The target is an HPr-family phosphocarrier protein from Eubacteriales.

Target sequence: MKEEVNGMSKKEIIVSNVSEEHNNPIAELVQVACRFDSEIILESDNRRINAKSIMGIMAFNPSKGMTVNIEANGEDEQEALVAMEKFLVCE

Starting minibinder: SNAVEARVRGILREARPIIEKIAAVVHREFGIPEQIVINFLEYAMEIAAKSALFYLRKFKREAEEEGSPELVELLQEDIKLGKKVGKALGLQ

In silico complex, binder last:
Amino acid sequence: MKEEVNGMSKKEIIVSNVSEEHNNPIAELVQVACRFDSEIILESDNRRINAKSIMGIMAFNPSKGMTVNIEANGEDEQEALVAMEKFLVCE
Amino acid sequence: SNAVEARVRGILREARPIIEKIAAVVHREFGIPEQIVINFLEYAMEIAAKSALFYLRKFKREAEEEGSPELVELLQEDIKLGKKVGKALGLQ
Repeated sequence: MKEEVNGMSKKEIIVSNVSEEHNNPIAELVQVACRFDSEIILESDNRRINAKSIMGIMAFNPSKGMTVNIEANGEDEQEALVAMEKFLVCE
Repeated sequence: SNAVEARVRGILREARPIIEKIAAVVHREFGIPEQIVINFLEYAMEIAAKSALFYLRKFKREAEEEGSPELVELLQEDIKLGKKVGKALGLQ
């Protein structure tokens, strides 16, 4: 489900088999996020983290079955949101 | 080649005690499970050619921003070993 709020793009996804499909999901996700100029936030339960932070992503530890809200804000926010979703749902 | 592979394996073996110390400090200071940190750093060391030390230098920058001098010092040691991996793989 996709939602835009105050000039940002948001989407809720369920994390797929990232540990099976990616060599190191944490490192690779940070690298995906860093390709974009947009600010990217991942949220699950009450935890919100900057997707460009290695320690943030480590603490977040996206895992199969986890419900995650992706927020992207910037000129390339749509591309960022699509890339983050594809990585996390392994598509 | 076997020689390059042996050189890289040797460097990774030398790095393991440093990686474990980093994981312990990250766990103590930030609550992150040690195995997550270990897996990340082993990956970062193994792909030094592709990463151009991106992950290790970024991690050190984050440690500086968090004000963790012990972690910064350990990551600097790990970066020295990461440079050796890049050199062994034919990178500068």

Every structure and binding outcome here is a model's prediction, not a measurement.

What does Tyr43→Phe + Phe54→Leu do to the starting binder, our first parent sequence? Tyr43 lies against target Asn23, Asn24 and Ala27, and Phe54 against target Cys34.

Result: Predicted binding is about the same, so the parent sequence stays. Phe43 still meets both asparagines. The Cys34 contact and backbone hydrogen bonds involving target Asn24 and Ala27 disappear, suggesting they are dispensable.

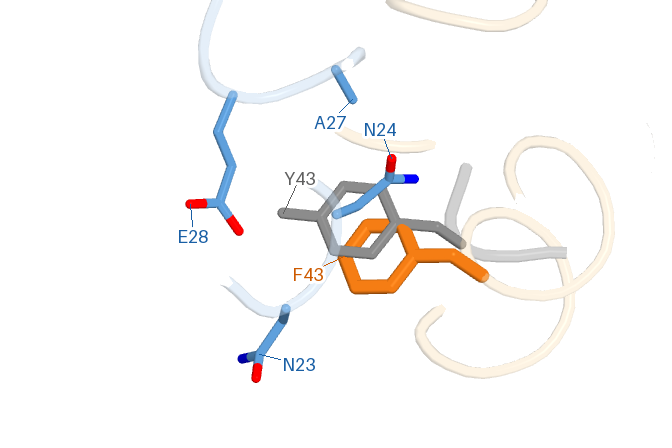
Tyr43→Phe, old side chain gray and new orange, with target Asn23, Asn24, Ala27 and Glu28 in blue. Each close-up shows one of several predicted models, with close polar atoms joined by dashes; the text counts only contacts that most of the models share.

What about Tyr55→His + Glu62→Phe? Tyr55 hydrogen-bonds to target Gln31 and the Ala27 backbone, Glu62 to target Ser53 and the Ile54 and Met55 backbone.

Result: The mutant is predicted to bind more weakly and cannot be placed reliably. Phenylalanine cannot make glutamate's hydrogen bonds, though either mutation could be responsible.

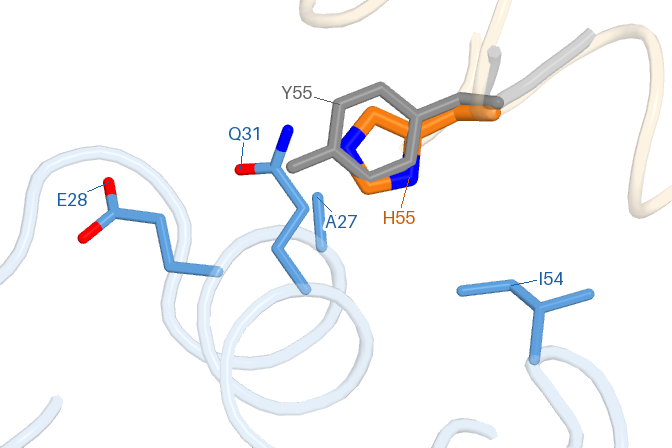
Tyr55→His beside target Ala27, Glu28, Gln31 and Ile54.

How does Glu46→Asn + Leu81→Val fare? Neither original residue touches the target consistently.

Result: This mutant is predicted to bind far more tightly and becomes the parent sequence. Neither new residue makes steady contact, but binder Phe59 now reaches target Ile54. The pair may act indirectly, by adjusting how the binder's helices settle.

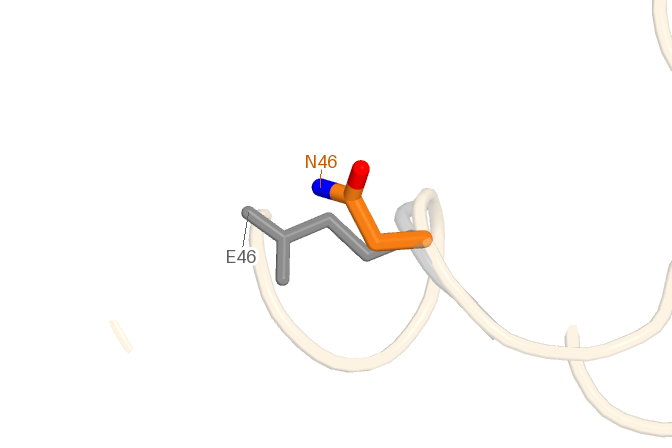
Glu46→Asn, with no target residue nearby.

What follows from Phe54→Leu + Glu62→His? Phe54 touches target Cys34, and Glu62 hydrogen-bonds to target Ser53, Ile54 and Met55.

Result: Binding is far less likely, by the model, which finds no dependable arrangement. Leu54 was tolerated earlier, so suspicion falls on losing the glutamate.

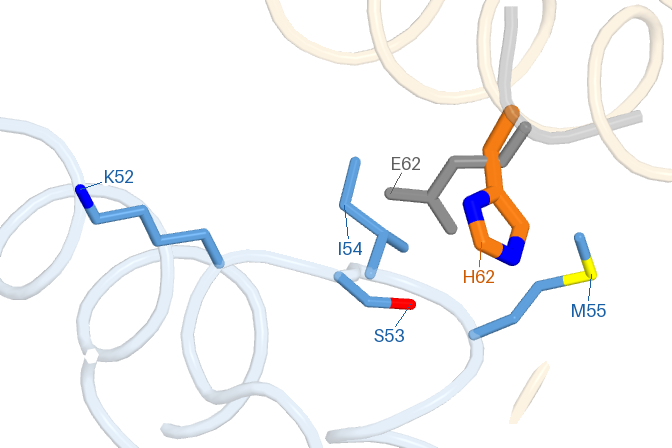
Glu62→His beside target Lys52, Ser53, Ile54 and Met55.

And Asn39→Ser + Leu71→Met? Asn39 shares a backbone hydrogen bond with target Asn24, while Leu71 grazes target Met55.

Result: The mutant is predicted to bind much more weakly, and its placement is uncertain. These modest contacts do not explain so large a drop.

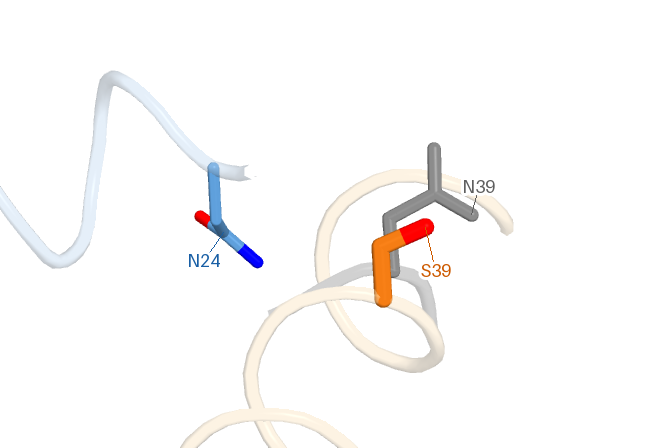
Asn39→Ser beside target Asn24.

What would you expect of Ile36→Lys + Tyr43→Gly? Ile36 rests on target Met58 and Asn61, Tyr43 on target Asn23, Asn24 and Ala27.

Result: Weaker binding is predicted. Lys36 adds contact with target Ile26 and a hydrogen bond to Asn61, but Gly43 only brushes Asn24. Losing the ring, and putting flexible glycine in a helix, may outweigh those gains.

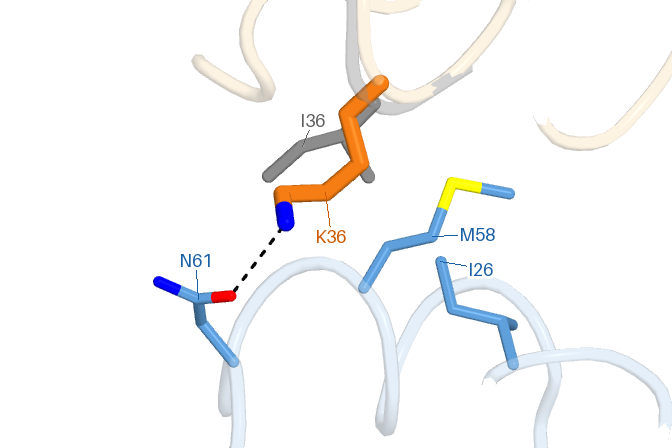
Ile36→Lys among target Ile26, Met58 and Asn61.

How about Tyr43→Lys + Leu71→Ile? This replaces the ring over target Asn23, Asn24 and Ala27, and the leucine skimming target Met55.

Result: By the model, the mutant is far less likely to bind. Lys43 hydrogen-bonds to the Asn23 backbone but leaves Ala27, while Ile71 and binder Ile32 both lose Met55. A flexible, charged chain may be a poor substitute for a flat ring.

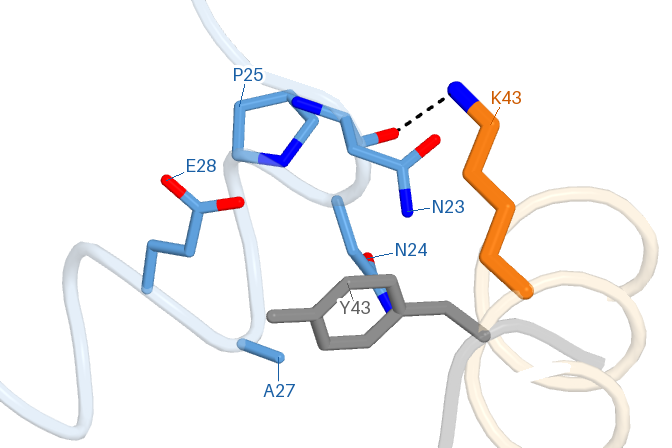
Tyr43→Lys near target Asn23, Asn24 and Ala27.

What happens with Tyr55→Arg + Lys58→Met? Tyr55 engages target Ala27; Lys58 lies along target Val30 and Ile54 and hydrogen-bonds to the Lys52 backbone.

Result: Much weaker binding is predicted, with no trustworthy pose. Methionine mimics lysine's greasy stem but lacks its hydrogen-bonding tip, which may contribute.

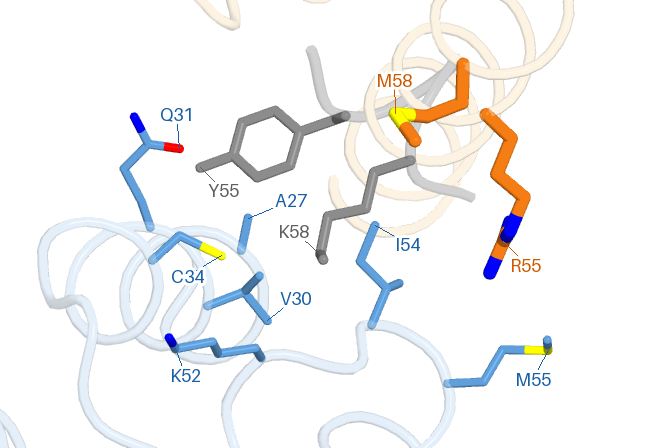
Tyr55→Arg + Lys58→Met overlaid on the parent's pose, near target Ala27, Val30, Lys52 and Ile54.

Where does Ile36→Ala + Tyr43→Leu lead? Ile36 meets target Met58 and Asn61, and Tyr43 covers target Asn23, Asn24 and Ala27.

Result: The mutant is predicted to bind far more weakly. Ala36 hardly reaches Met58, and Leu43 keeps only Asn24. The smaller side chains probably bury too little surface.

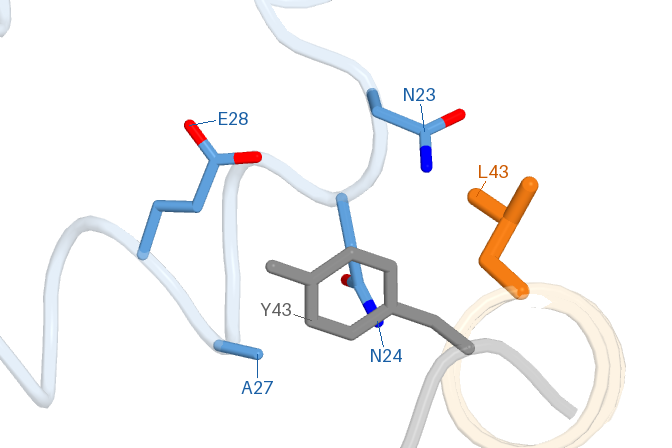
Tyr43→Leu beside target Asn23, Asn24 and Ala27.

What of Phe30→Leu + Glu62→Tyr? Phe30 presses on target Met55, while Glu62 hydrogen-bonds to target Ser53 and the adjoining backbone.

Result: The model finds binding far less likely and offers no reliable complex. Glutamate's carboxylate probably suits the exposed backbone NH groups at the start of a target helix, a role tyrosine would fill poorly. Leu30 may add to the cost.

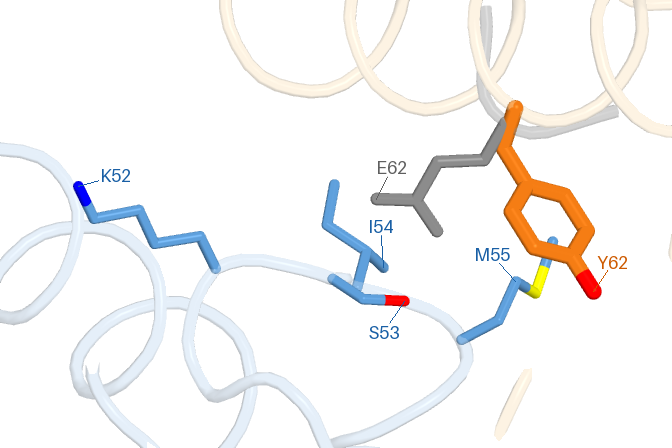
Glu62→Tyr beside target Ser53, Ile54 and Met55.

How does Tyr55→Leu + Glu62→Phe compare? Both original residues hydrogen-bond to target backbone, Tyr55 at Ala27 and Glu62 at Ile54 and Met55.

Result: Predicted binding is much weaker. Leu55 touches target Gln31 and Phe62 touches Met55, but neither forms hydrogen bonds. The new packing apparently cannot repay the loss at one or both sites.

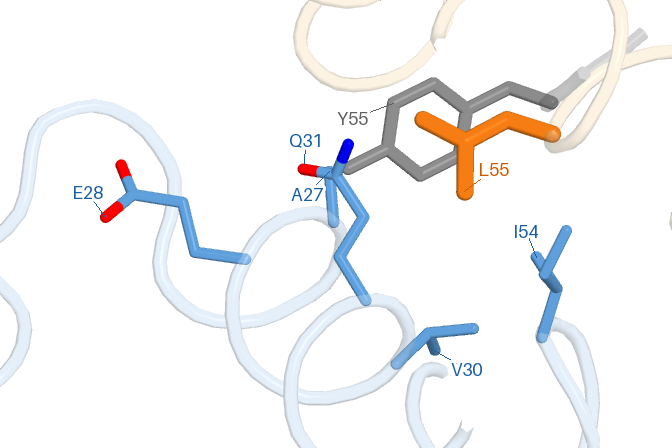
Tyr55→Leu near target Ala27, Val30 and Gln31.

What does Arg9→Glu + Phe40→Met do? Arg9 has no lasting target contact; Phe40 sits against target Ala27, Ile54 and Met58.

Result: The mutant is far less likely to bind, by the model, and its position is unresolved. Removing a ring from that hydrophobic patch is a plausible cause, although the charge reversal could also matter.

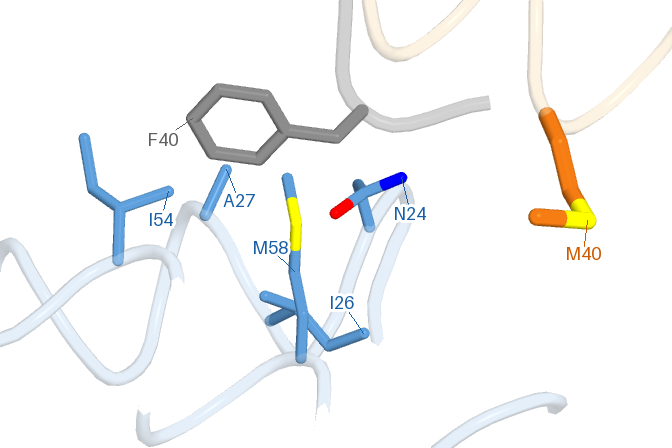
Phe40→Met overlaid on the parent's pose, near target Ala27, Ile54 and Met58.

And Glu62→Leu + Leu71→Ala? Glu62 hydrogen-bonds to target Ser53, Ile54 and Met55, and Leu71 just reaches Met55.

Result: Far weaker binding is predicted, without a convincing pose. Every mutant lacking Glu62 has fared worse, which points to its hydrogen bonds, though it has never changed alone.

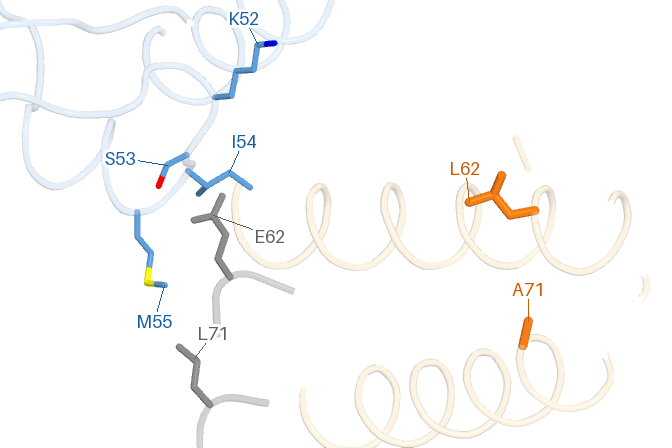
Glu62→Leu + Leu71→Ala overlaid on the parent's pose, near target Ser53, Ile54 and Met55.

What comes of Ile32→Lys + Phe59→Ser? Both original residues contact target Met55 and Met58; Ile32 also meets target Ala59, and Phe59 target Ile54.

Result: The model makes binding much less likely and cannot settle on a placement. Polar side chains probably cover this greasy surface poorly.

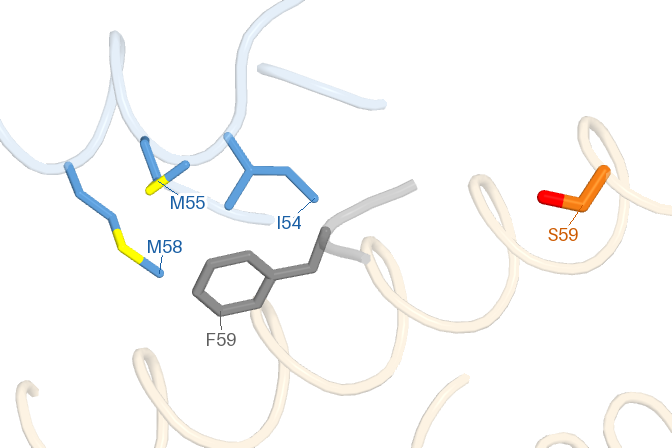
Phe59→Ser overlaid on the parent's pose, near target Ile54, Met55 and Met58.

What would you guess for Glu20→Leu + Ser51→Pro? Both positions lie in binder helices, without steady target contact.

Result: The mutant is predicted to bind more tightly and becomes the parent sequence. Neither new residue engages the target, so contacts do not explain the gain, which comes despite proline's tendency to disturb helices.

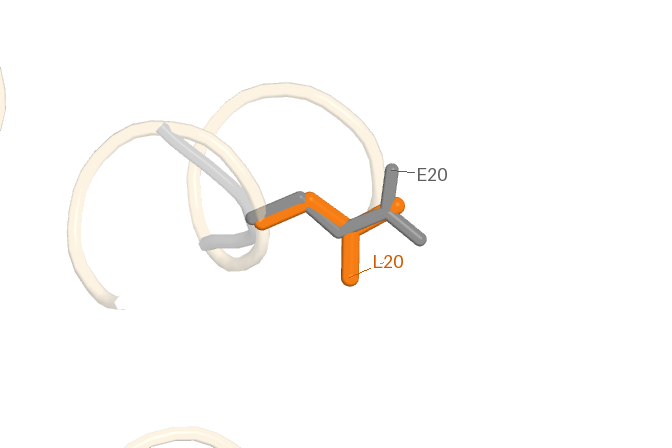
Glu20→Leu, with no target residue nearby.

How does Phe40→Met + Phe54→Ile turn out? Phe40 contacts target Ala27, Ile54 and Met58, and Phe54 contacts target Cys34.

Result: Much weaker binding is predicted. Met40 loses Ala27, and the new isoleucine leaves Cys34. Since losing the Cys34 contact was tolerated before, Met40 is the likelier cause.

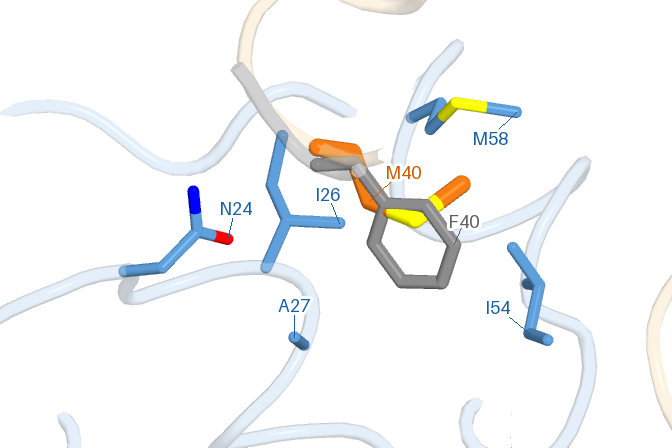
Phe40→Met among target Ala27, Ile54 and Met58.

What about Asn39→Met + Tyr43→Met? Both original residues engage target Asn24, and Tyr43 also spans target Asn23 and Ala27.

Result: The mutant is predicted to bind far more weakly. Met39 merely grazes target Ile26, Met43 keeps only the asparagines, and binder Phe59 loses target Ile54. Phe43 was tolerated with the same partners as Met43, hinting that the ring itself matters.

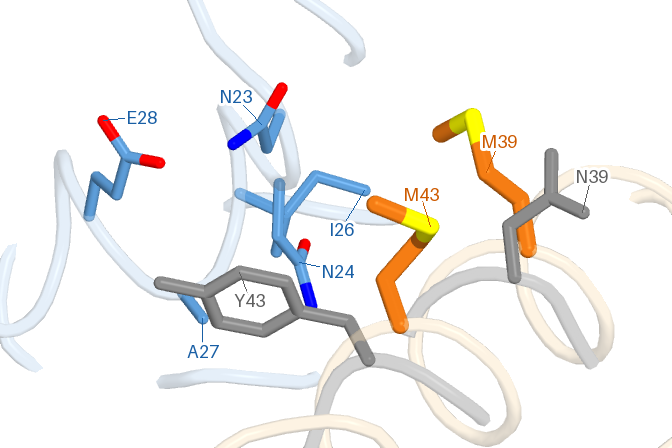
Asn39→Met + Tyr43→Met near target Asn23, Asn24, Ile26 and Ala27.

What happens with Val37→Met + Phe40→Leu? Val37 lightly touches target Met58, while Phe40 bridges target Ala27, Ile54 and Met58.

Result: Binding is far less likely, by the model. Met37 settles against Met58, but Leu40 trades Ala27 and Ile54 for target Ile26. Leucine seems too small to span the patch.

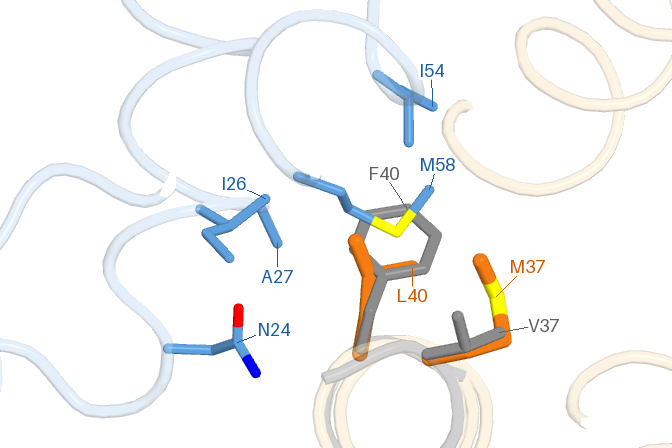
Val37→Met + Phe40→Leu near target Ile26, Ala27, Ile54 and Met58.

Where does Tyr55→Leu + Leu91→Glu lead? Tyr55 rests on target Ala27 and hydrogen-bonds to its backbone; Leu91, in a loop, makes no steady contact.

Result: The mutant is predicted to bind more tightly and becomes the parent sequence. Leu55 meets target Gln31, binder Tyr43 gains target Glu28, and Glu91 stays unengaged. Either mutation could supply the gain, but the earlier drop with Tyr55→Leu + Glu62→Phe now looks attributable to Phe62.

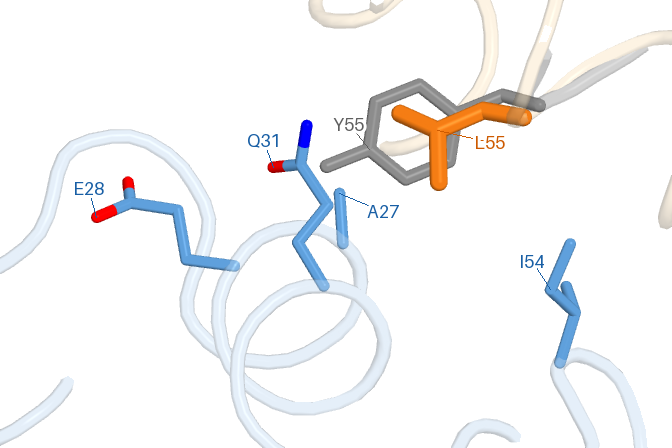
Tyr55→Leu beside target Ala27, Glu28 and Gln31.

The best design overall carries Glu20→Leu + Glu46→Asn + Ser51→Pro + Tyr55→Leu + Leu81→Val + Leu91→Glu. Its interface is confidently modelled, and it is predicted to bind far more tightly than the starting binder.

Final sequence: SNAVEARVRGILREARPIILKIAAVVHREFGIPEQIVINFLEYAMNIAAKPALFLLRKFKREAEEEGSPELVELLQEDIKVGKKVGKALGEQ

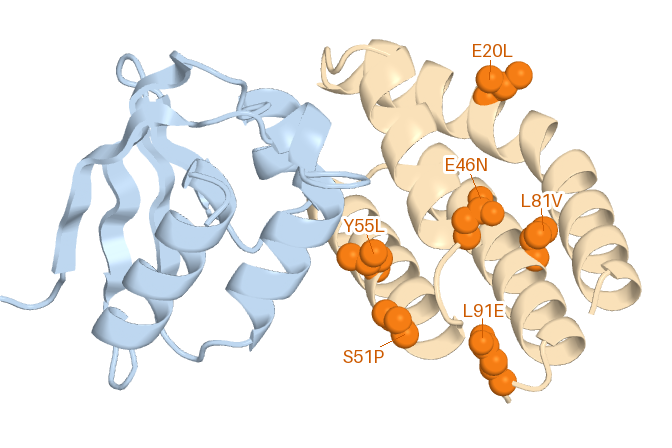
The final complex, target pale blue and binder pale orange, with side chains changed from the start as orange spheres.

So what does this target want? Because mutations came in pairs, each position's role is an inference. The predictions favor hydrophobic cover for target Ile54, Met55 and Met58, supplied by binder Phe30, Ile32, Ile36, Phe40 and Phe59. Beside that patch they favor glutamate at binder position 62, hydrogen-bonding to target Ser53 and the following backbone, and probably lysine at 58, reaching the backbone of target Lys52. Binder position 43 appears to need an aromatic ring over target Asn23 and Asn24, while leucine can serve at binder positions 54 and 55.

The predictions disfavor replacing Glu62, exchanging the rings at 40 and 43 for nonaromatic side chains, and making the hydrophobic cover smaller or polar. Changing binder Asn39 or Leu71 also calls for caution, for reasons the contacts leave unclear. Most retained mutations make no steady target contact, so the predictions favor preserving the central interface while varying the binder around it.